# Swapping residues in a nanobody against RelE

The target was the addiction module toxin RelE from Bacteroidales.

Target sequence: MPTFVLENIEGVNGKQQFDKLIVDGDCPFDRFEEEIETCYKSELVGIYAVMNEVASLKSVPFAKFHFYDNAKGGYREFEFKSKHLRVYGIEQPGGKIVITGGTKANQKKDESYFRRLKDEYIRSKEQQEK

Starting nanobody (VHH), numbered sequentially along the chain: QLQLVESGGGLVQPGGSLRLSCEASGFPVSTNGVGWYRQAPGKQRELVAFITRGGLALYADSVKGRFTISRDNAKNTVYLQMNSLRPEDTAIYYCAKRPRVEREFYGEDEYYWGKGTPVTVSS

Here is the predicted structure of the unmutated complex.
């Protein structure tokens, strides 16, 4: 089982805590930021801006941020959206955990990866709390 | 040991420019986020600009279009270019980095702050 830790997302400030998931010392969200094409970097800046609005408990359009309808295991899944980018995470008490990012073009593959990491994280947390 | 040293503040007329420098030691700016903050007398410290570990620049609305954050990885330095300065930009400017703290192990949420560099915009 991988080792999971949380690290605060620098540059996102507000009443809600925003963290990113670290998997065996590597951060999928950081890797996503480093690997996206230069032409999409301005869209990621926009996603950081929406994260700051959400962290400040502001209302944002569904097209930019929403929760998925089904909550399994008590953790609601969410997604931040731009024209080409998607950023996935889960809600927990007091804040949000960003798990990974991807593109609209690879949405099914990226969502599958996101859900695998999410499920492994939740299992790890449940084992530690016992 | 993490350290951040600001410089470049001073007295400037409205409409003028200043460039602030934040020299980092103990960590590379190329893979770490660094922010510029400011505090005017009697006010809370506020974020002005932030450069992410991936190099993305984020700005407060009050400075957008006038200030530019950048970094020089070879000099391990983060800059804040401040143009079209206004009297309301008068403050002590700080650069800061959050420690890389794994939340559940360390439990502390601190910033490493410099001493600050004062900026006064006045006729």

All structures and binding changes here were predicted by a model, not measured.

## Histidine in place of Gly54, leucine in place of Glu102, aspartate in place of Glu108

With these three swaps, the candidate outperformed the starting nanobody in silico and became the incumbent. In the binder's CDR2 loop, Gly54 had only grazed the target, whereas histidine lay against target Asp30, Glu33 and Glu34. In CDR3, Leu102 kept the contact with target Val5 and added Glu7, while Asp108 just reached target Gln17. Added packing and less negative charge near target Glu7 may have helped, though no swap could be credited alone.

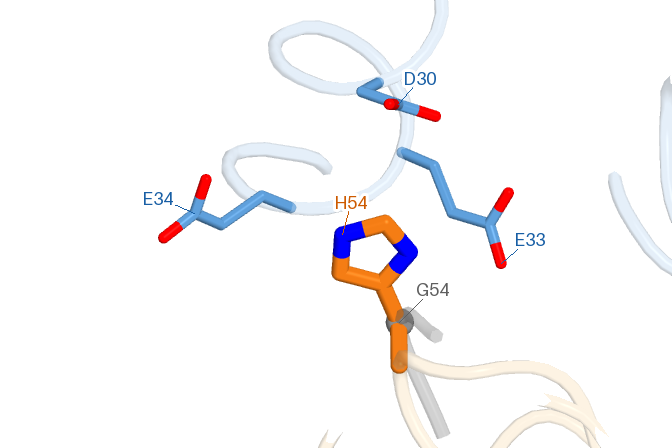
Histidine (new, orange) in place of Gly54 (old, gray), with target Asp30, Glu33 and Glu34 in blue. The close-ups each come from a single predicted structure, whose polar contacts are dashed; some don't hold up in repeat predictions, and the text doesn't count them.

## Threonine in place of Arg100, glutamate in place of Tyr106, asparagine in place of Asp108

These CDR3 swaps left predicted binding about level, so the incumbent stayed. Thr100 touched target Glu7 without arginine's salt bridge, Glu106 gave up tyrosine's contacts with target Gln17, Gly94 and Gly95, and Asn108 found no steady partner. New hydrogen bonds from the backbone of binder Pro99 and Val101 to target Asn8 may have compensated.

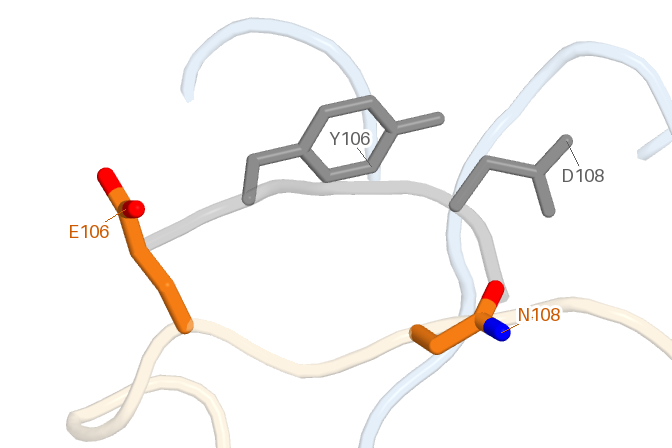
Glutamate in place of Tyr106 and asparagine in place of Asp108, with the old binder overlaid on the new pose.

## Proline in place of Leu102, valine in place of Phe105, arginine in place of Tyr111

The calculation strongly disfavored this CDR3 combination, and it was dropped. In the incumbent, Leu102 rested on target Val5 and Glu7, Phe105 skimmed the surface, and Tyr111 hydrogen-bonded to target Asn13. The candidate could not be placed reliably, leaving its contacts unknown. Proline might have distorted the neighboring backbone bond between binder Arg103 and target Leu6.

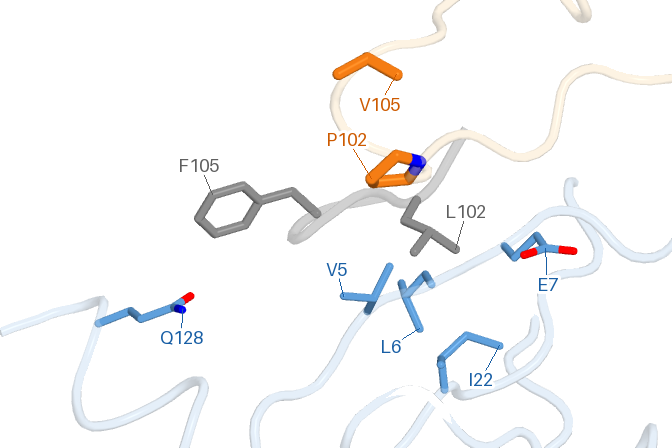
Proline in place of Leu102 and valine in place of Phe105, with target Val5, Leu6, Glu7 and Gln128.

## Glycine in place of His54, tyrosine in place of Glu104, arginine in place of Tyr106

This candidate underperformed the incumbent in silico and was set aside. It removed the histidine lying on the target's acidic helix and the tyrosine bonded to the backbone of target Gln17 and Gly94; binder Glu104 had made little contact. With no trustworthy pose, the cause remained open.

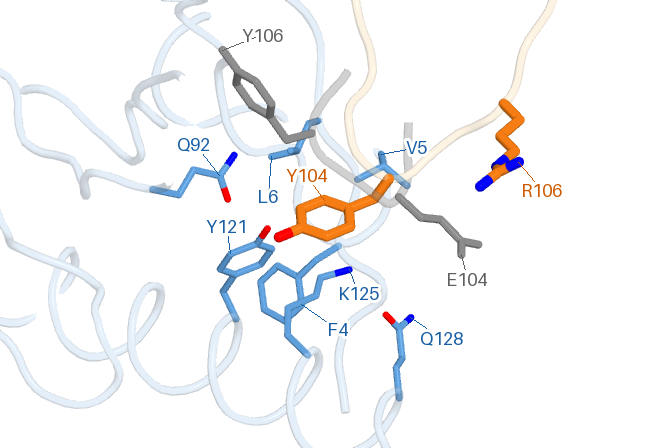
Arginine in place of Tyr106 and tyrosine in place of Glu104, overlaid on the earlier pose near target Leu6, Gln92 and Gln128.

## Proline in place of Tyr106

Proline here was predicted to improve binding greatly, and this candidate became the incumbent. Tyrosine's hydrogen bonds gave way to compact packing against target Leu6 and Gly94, and the backbone of binder Gly107 gained a hydrogen bond to target Asn8. The gain came although binder His54 lost touch with target Asp30 and binder Arg103 lost its salt bridge to target Asp19. Proline restricts the backbone, so it plausibly held CDR3 in a shape suited to the target's strand.

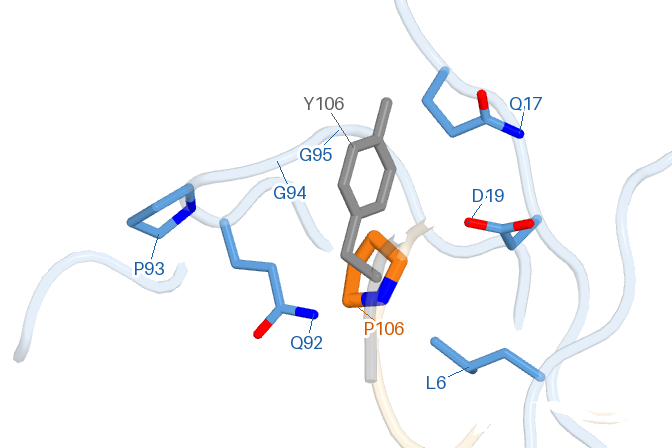
Proline in place of Tyr106, with target Leu6, Gln17 and Gly94.

## Alanine in place of His54, isoleucine in place of Arg98, asparagine in place of Arg100

By the model, this candidate was much less likely to bind than the incumbent. Ala54 kept target Glu33 but lost Glu34, Ile98 scarcely reached target Asn8 where arginine had packed, and Asn100 met target Glu7 without a salt bridge. Binder Gly107 also lost its backbone hydrogen bonds. Removing two positive charges near an acidic surface may have contributed.

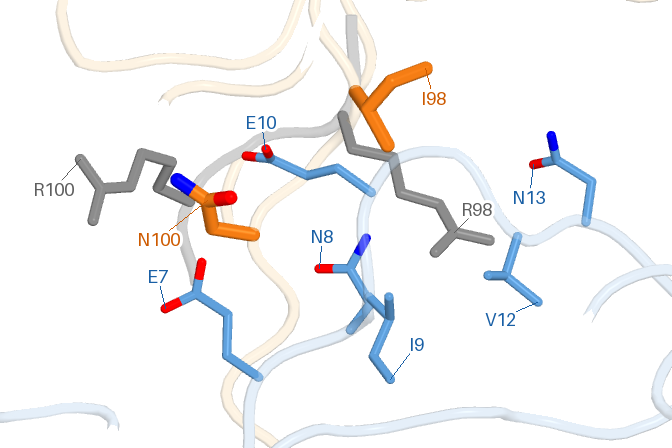
Isoleucine in place of Arg98 and asparagine in place of Arg100, with target Glu7, Asn8 and Glu10.

## Histidine in place of Tyr111

The calculation was essentially indifferent to this CDR3 swap, and tyrosine stayed. The shorter histidine lost the hydrogen bond to target Asn13, but binder Arg98 formed new ones to target Asn8 and Asn13, perhaps making up the difference.

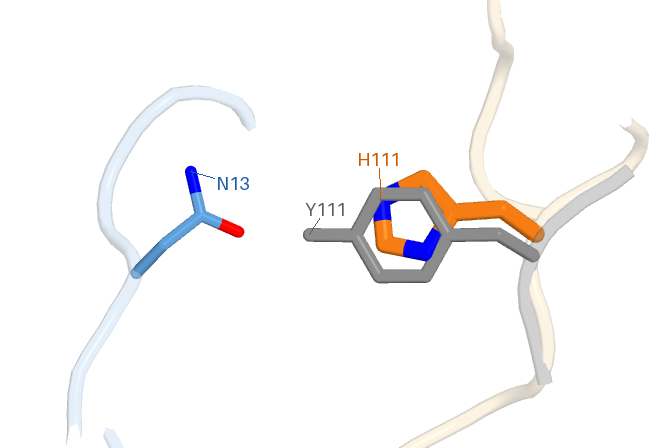
Histidine in place of Tyr111, beside target Asn13.

## Tyrosine in place of Arg103, asparagine in place of Pro106, isoleucine in place of Gly107

Together, these swaps were predicted to impair binding severely. The replaced CDR3 residues had supplied backbone hydrogen bonds to target Leu6, Asn8 and Gln17, plus proline's packing. No dependable pose emerged, but exchanging both a rigid proline and a flexible glycine could well have reshaped the loop.

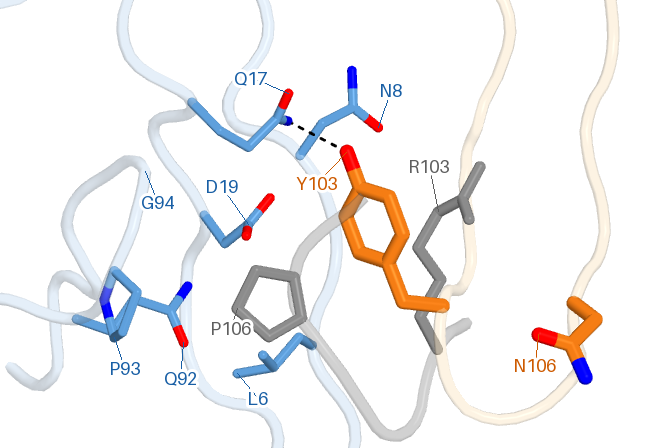
Tyrosine in place of Arg103 and asparagine in place of Pro106, with target Leu6, Asn8, Gln17 and Gly94.

## Leucine in place of Asp109

The leucine candidate underperformed the incumbent in silico. Its new CDR3 side chain settled against target Asn8, which aspartate had only brushed. However, binder Gly107 lost its hydrogen bond to that residue, and binder Arg53 lost salt bridges to target Glu7 and Glu10. The added packing apparently did not repay those polar losses.

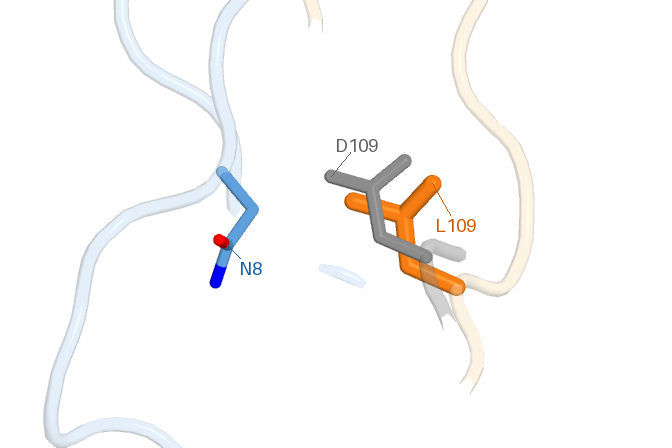
Leucine in place of Asp109, beside target Asn8.

## Leucine in place of Phe50

This CDR2 swap was disfavored by the calculation. Both side chains lay against target Glu10 and Gly11, and binder Arg53 and His54 even gained interactions, so the contacts did not explain the result. A flat aromatic ring may simply have covered that patch better.

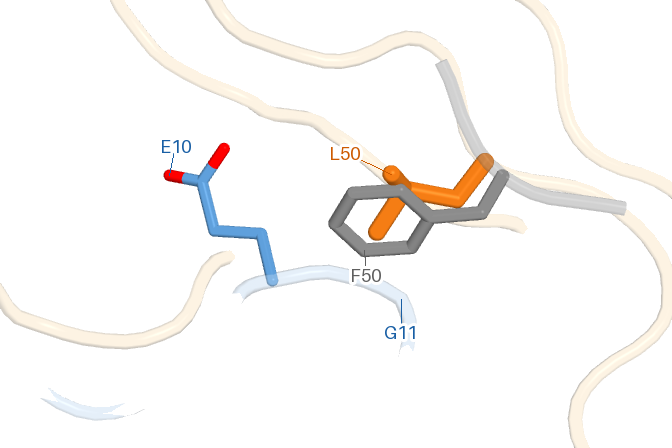
Leucine in place of Phe50, with target Glu10 and Gly11.

## Arginine in place of Gly33

Arginine at this CDR1 position made binding far less likely, by the model. Glycine's backbone had hydrogen-bonded to target Glu10, whereas the candidate had no reliable placement. A positive charge might seem apt beside glutamate, but there was perhaps no room for so long a side chain.

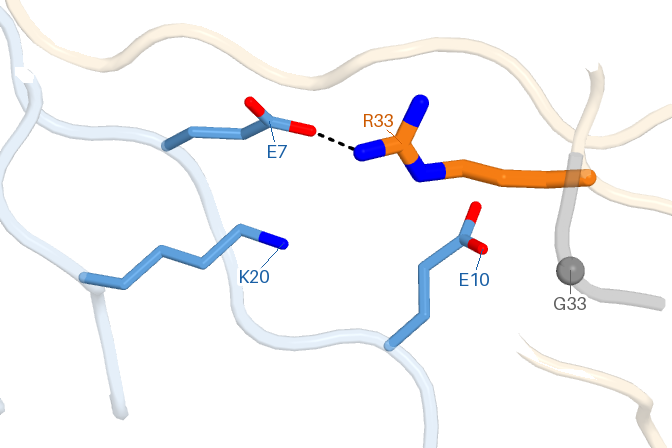
Arginine in place of Gly33, with target Glu7, Glu10 and Lys20.

## Asparagine in place of Arg53

Asparagine here in CDR2 was predicted to impair binding. Arginine had formed salt bridges with target Glu7, Glu10 and Asp30, while the short, neutral replacement only grazed the latter two. Neither relief from the like charge of target Lys20 nor a new bridge from binder Lys97 to target Glu10 seemed enough to compensate.

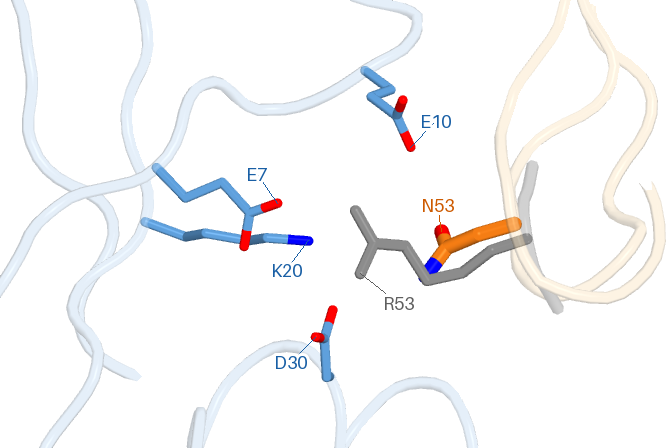
Asparagine in place of Arg53, with target Glu7, Glu10, Lys20 and Asp30.

## Tyrosine in place of Arg100, glutamine in place of Gly107, leucine in place of Tyr111

In silico, this CDR3 trio underperformed the incumbent by a wide margin. The original residues had made a salt bridge to target Glu7 and hydrogen bonds to target Asn8, Gln17 and Asn13; the new pose was too uncertain to read. Some earlier candidates had tolerated changes at binder positions 100 and 111, casting suspicion on the loss of Gly107 without isolating it.

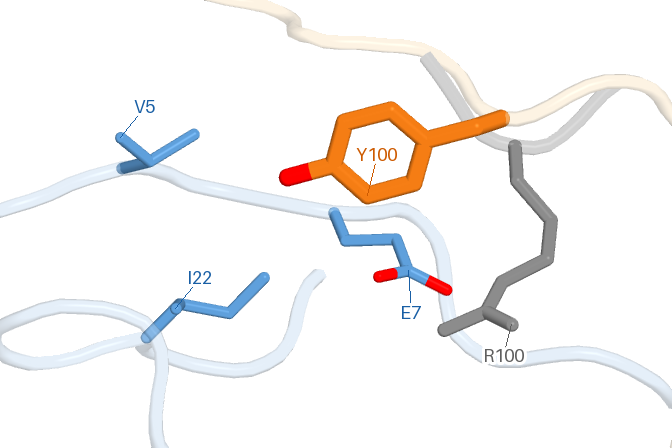
Tyrosine in place of Arg100, with target Val5, Glu7 and Ile22.

## Methionine in place of Pro106

The calculation heavily disfavored methionine here. Proline had nestled against target Leu6 and Gly94, and without it the model could not position the binder with confidence. Since methionine is also nonpolar, proline's shape or rigidity probably mattered more than hydrophobicity.

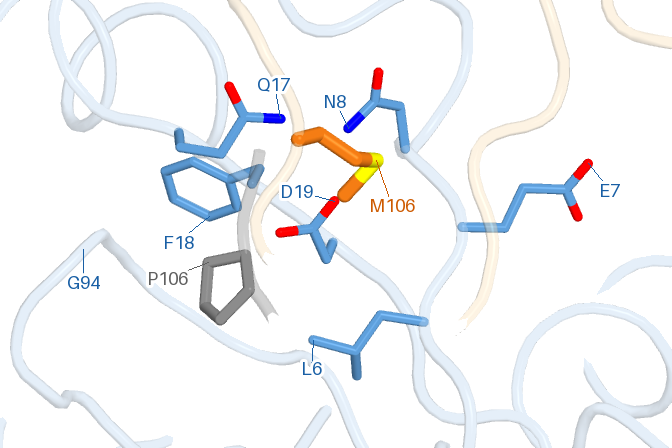
Methionine in place of Pro106, overlaid on the earlier pose near target Leu6, Gln17 and Gly94.

## Asparagine in place of Gly107

This lone swap was predicted to impair binding sharply. The backbone hydrogen bonds to target Asn8 and Gln17 survived, and binder His54 regained target Asp30, so the contacts offered no explanation. Glycine can adopt backbone angles that are costly for other residues, and this loop may have needed that freedom.

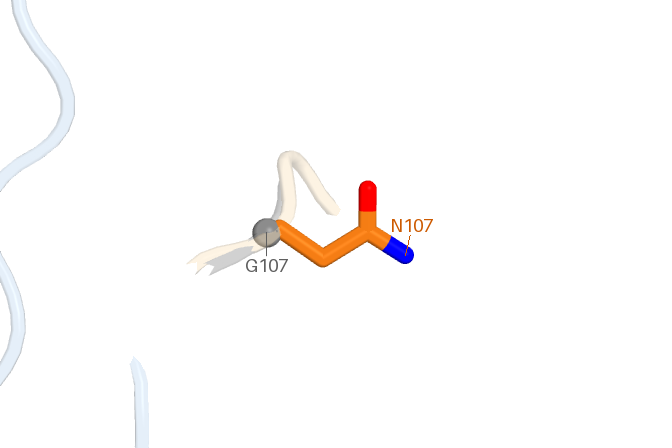
Asparagine in place of binder Gly107.

## Asparagine in place of Phe50, histidine in place of Arg53, phenylalanine in place of Glu104

The model rated this candidate far less likely to bind than the incumbent. Asn50 lost the packing on target Glu10, and His53 hydrogen-bonded to that residue but made none of arginine's salt bridges. Phe104 leaned more fully on target Gln128, while binder Thr52, Pro106 and Gly107 each lost an interaction. The result agreed with the single swaps at positions 50 and 53, though each swap's share was unknown.

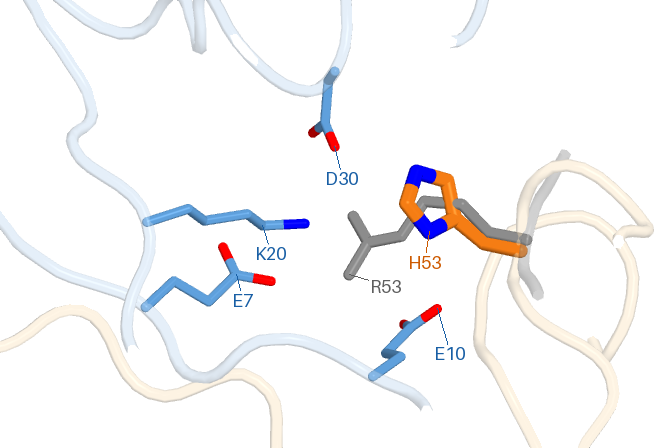
Histidine in place of Arg53, with target Glu7, Glu10, Lys20 and Asp30.

## The resulting design and what RelE wants

The best design carried histidine in place of Gly54, leucine in place of Glu102, proline in place of Tyr106 and aspartate in place of Glu108. It far outperformed the start in silico, with a confidently predicted interface.

Final sequence: QLQLVESGGGLVQPGGSLRLSCEASGFPVSTNGVGWYRQAPGKQRELVAFITRHGLALYADSVKGRFTISRDNAKNTVYLQMNSLRPEDTAIYYCAKRPRVLREFPGDDEYYWGKGTPVTVSS

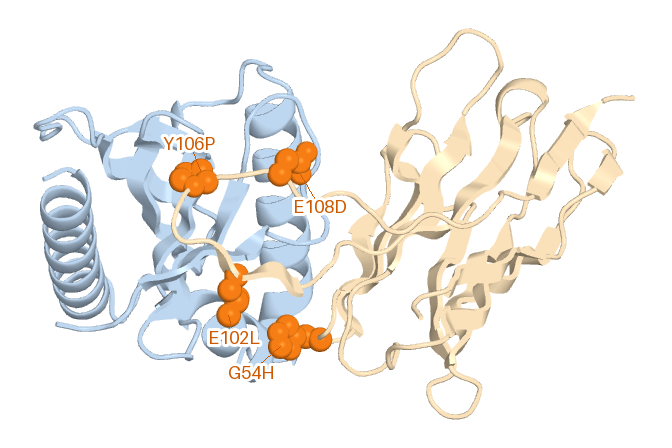
The final complex, with the target pale blue, the binder pale orange and the swapped side chains as orange spheres.

The predictions most clearly favored rigid Pro106 followed by Gly107 in CDR3, facing target Leu6, Asn8, Gln17 and Gly94. Around target Glu10, they favored a binder with tiny Gly33, aromatic Phe50 and long, positive Arg53, which also reached target Glu7 and Asp30.

Binder His54 and Leu102 added packing but were never tested alone. Binder Leu56 and Leu58 covered target Val45 and Tyr48 but were never varied. Position 111 tolerated histidine.

The calculations argued against arginine at binder position 33, leucine at 50 or 109, neutralizing Arg53, and replacing either member of the proline–glycine pair.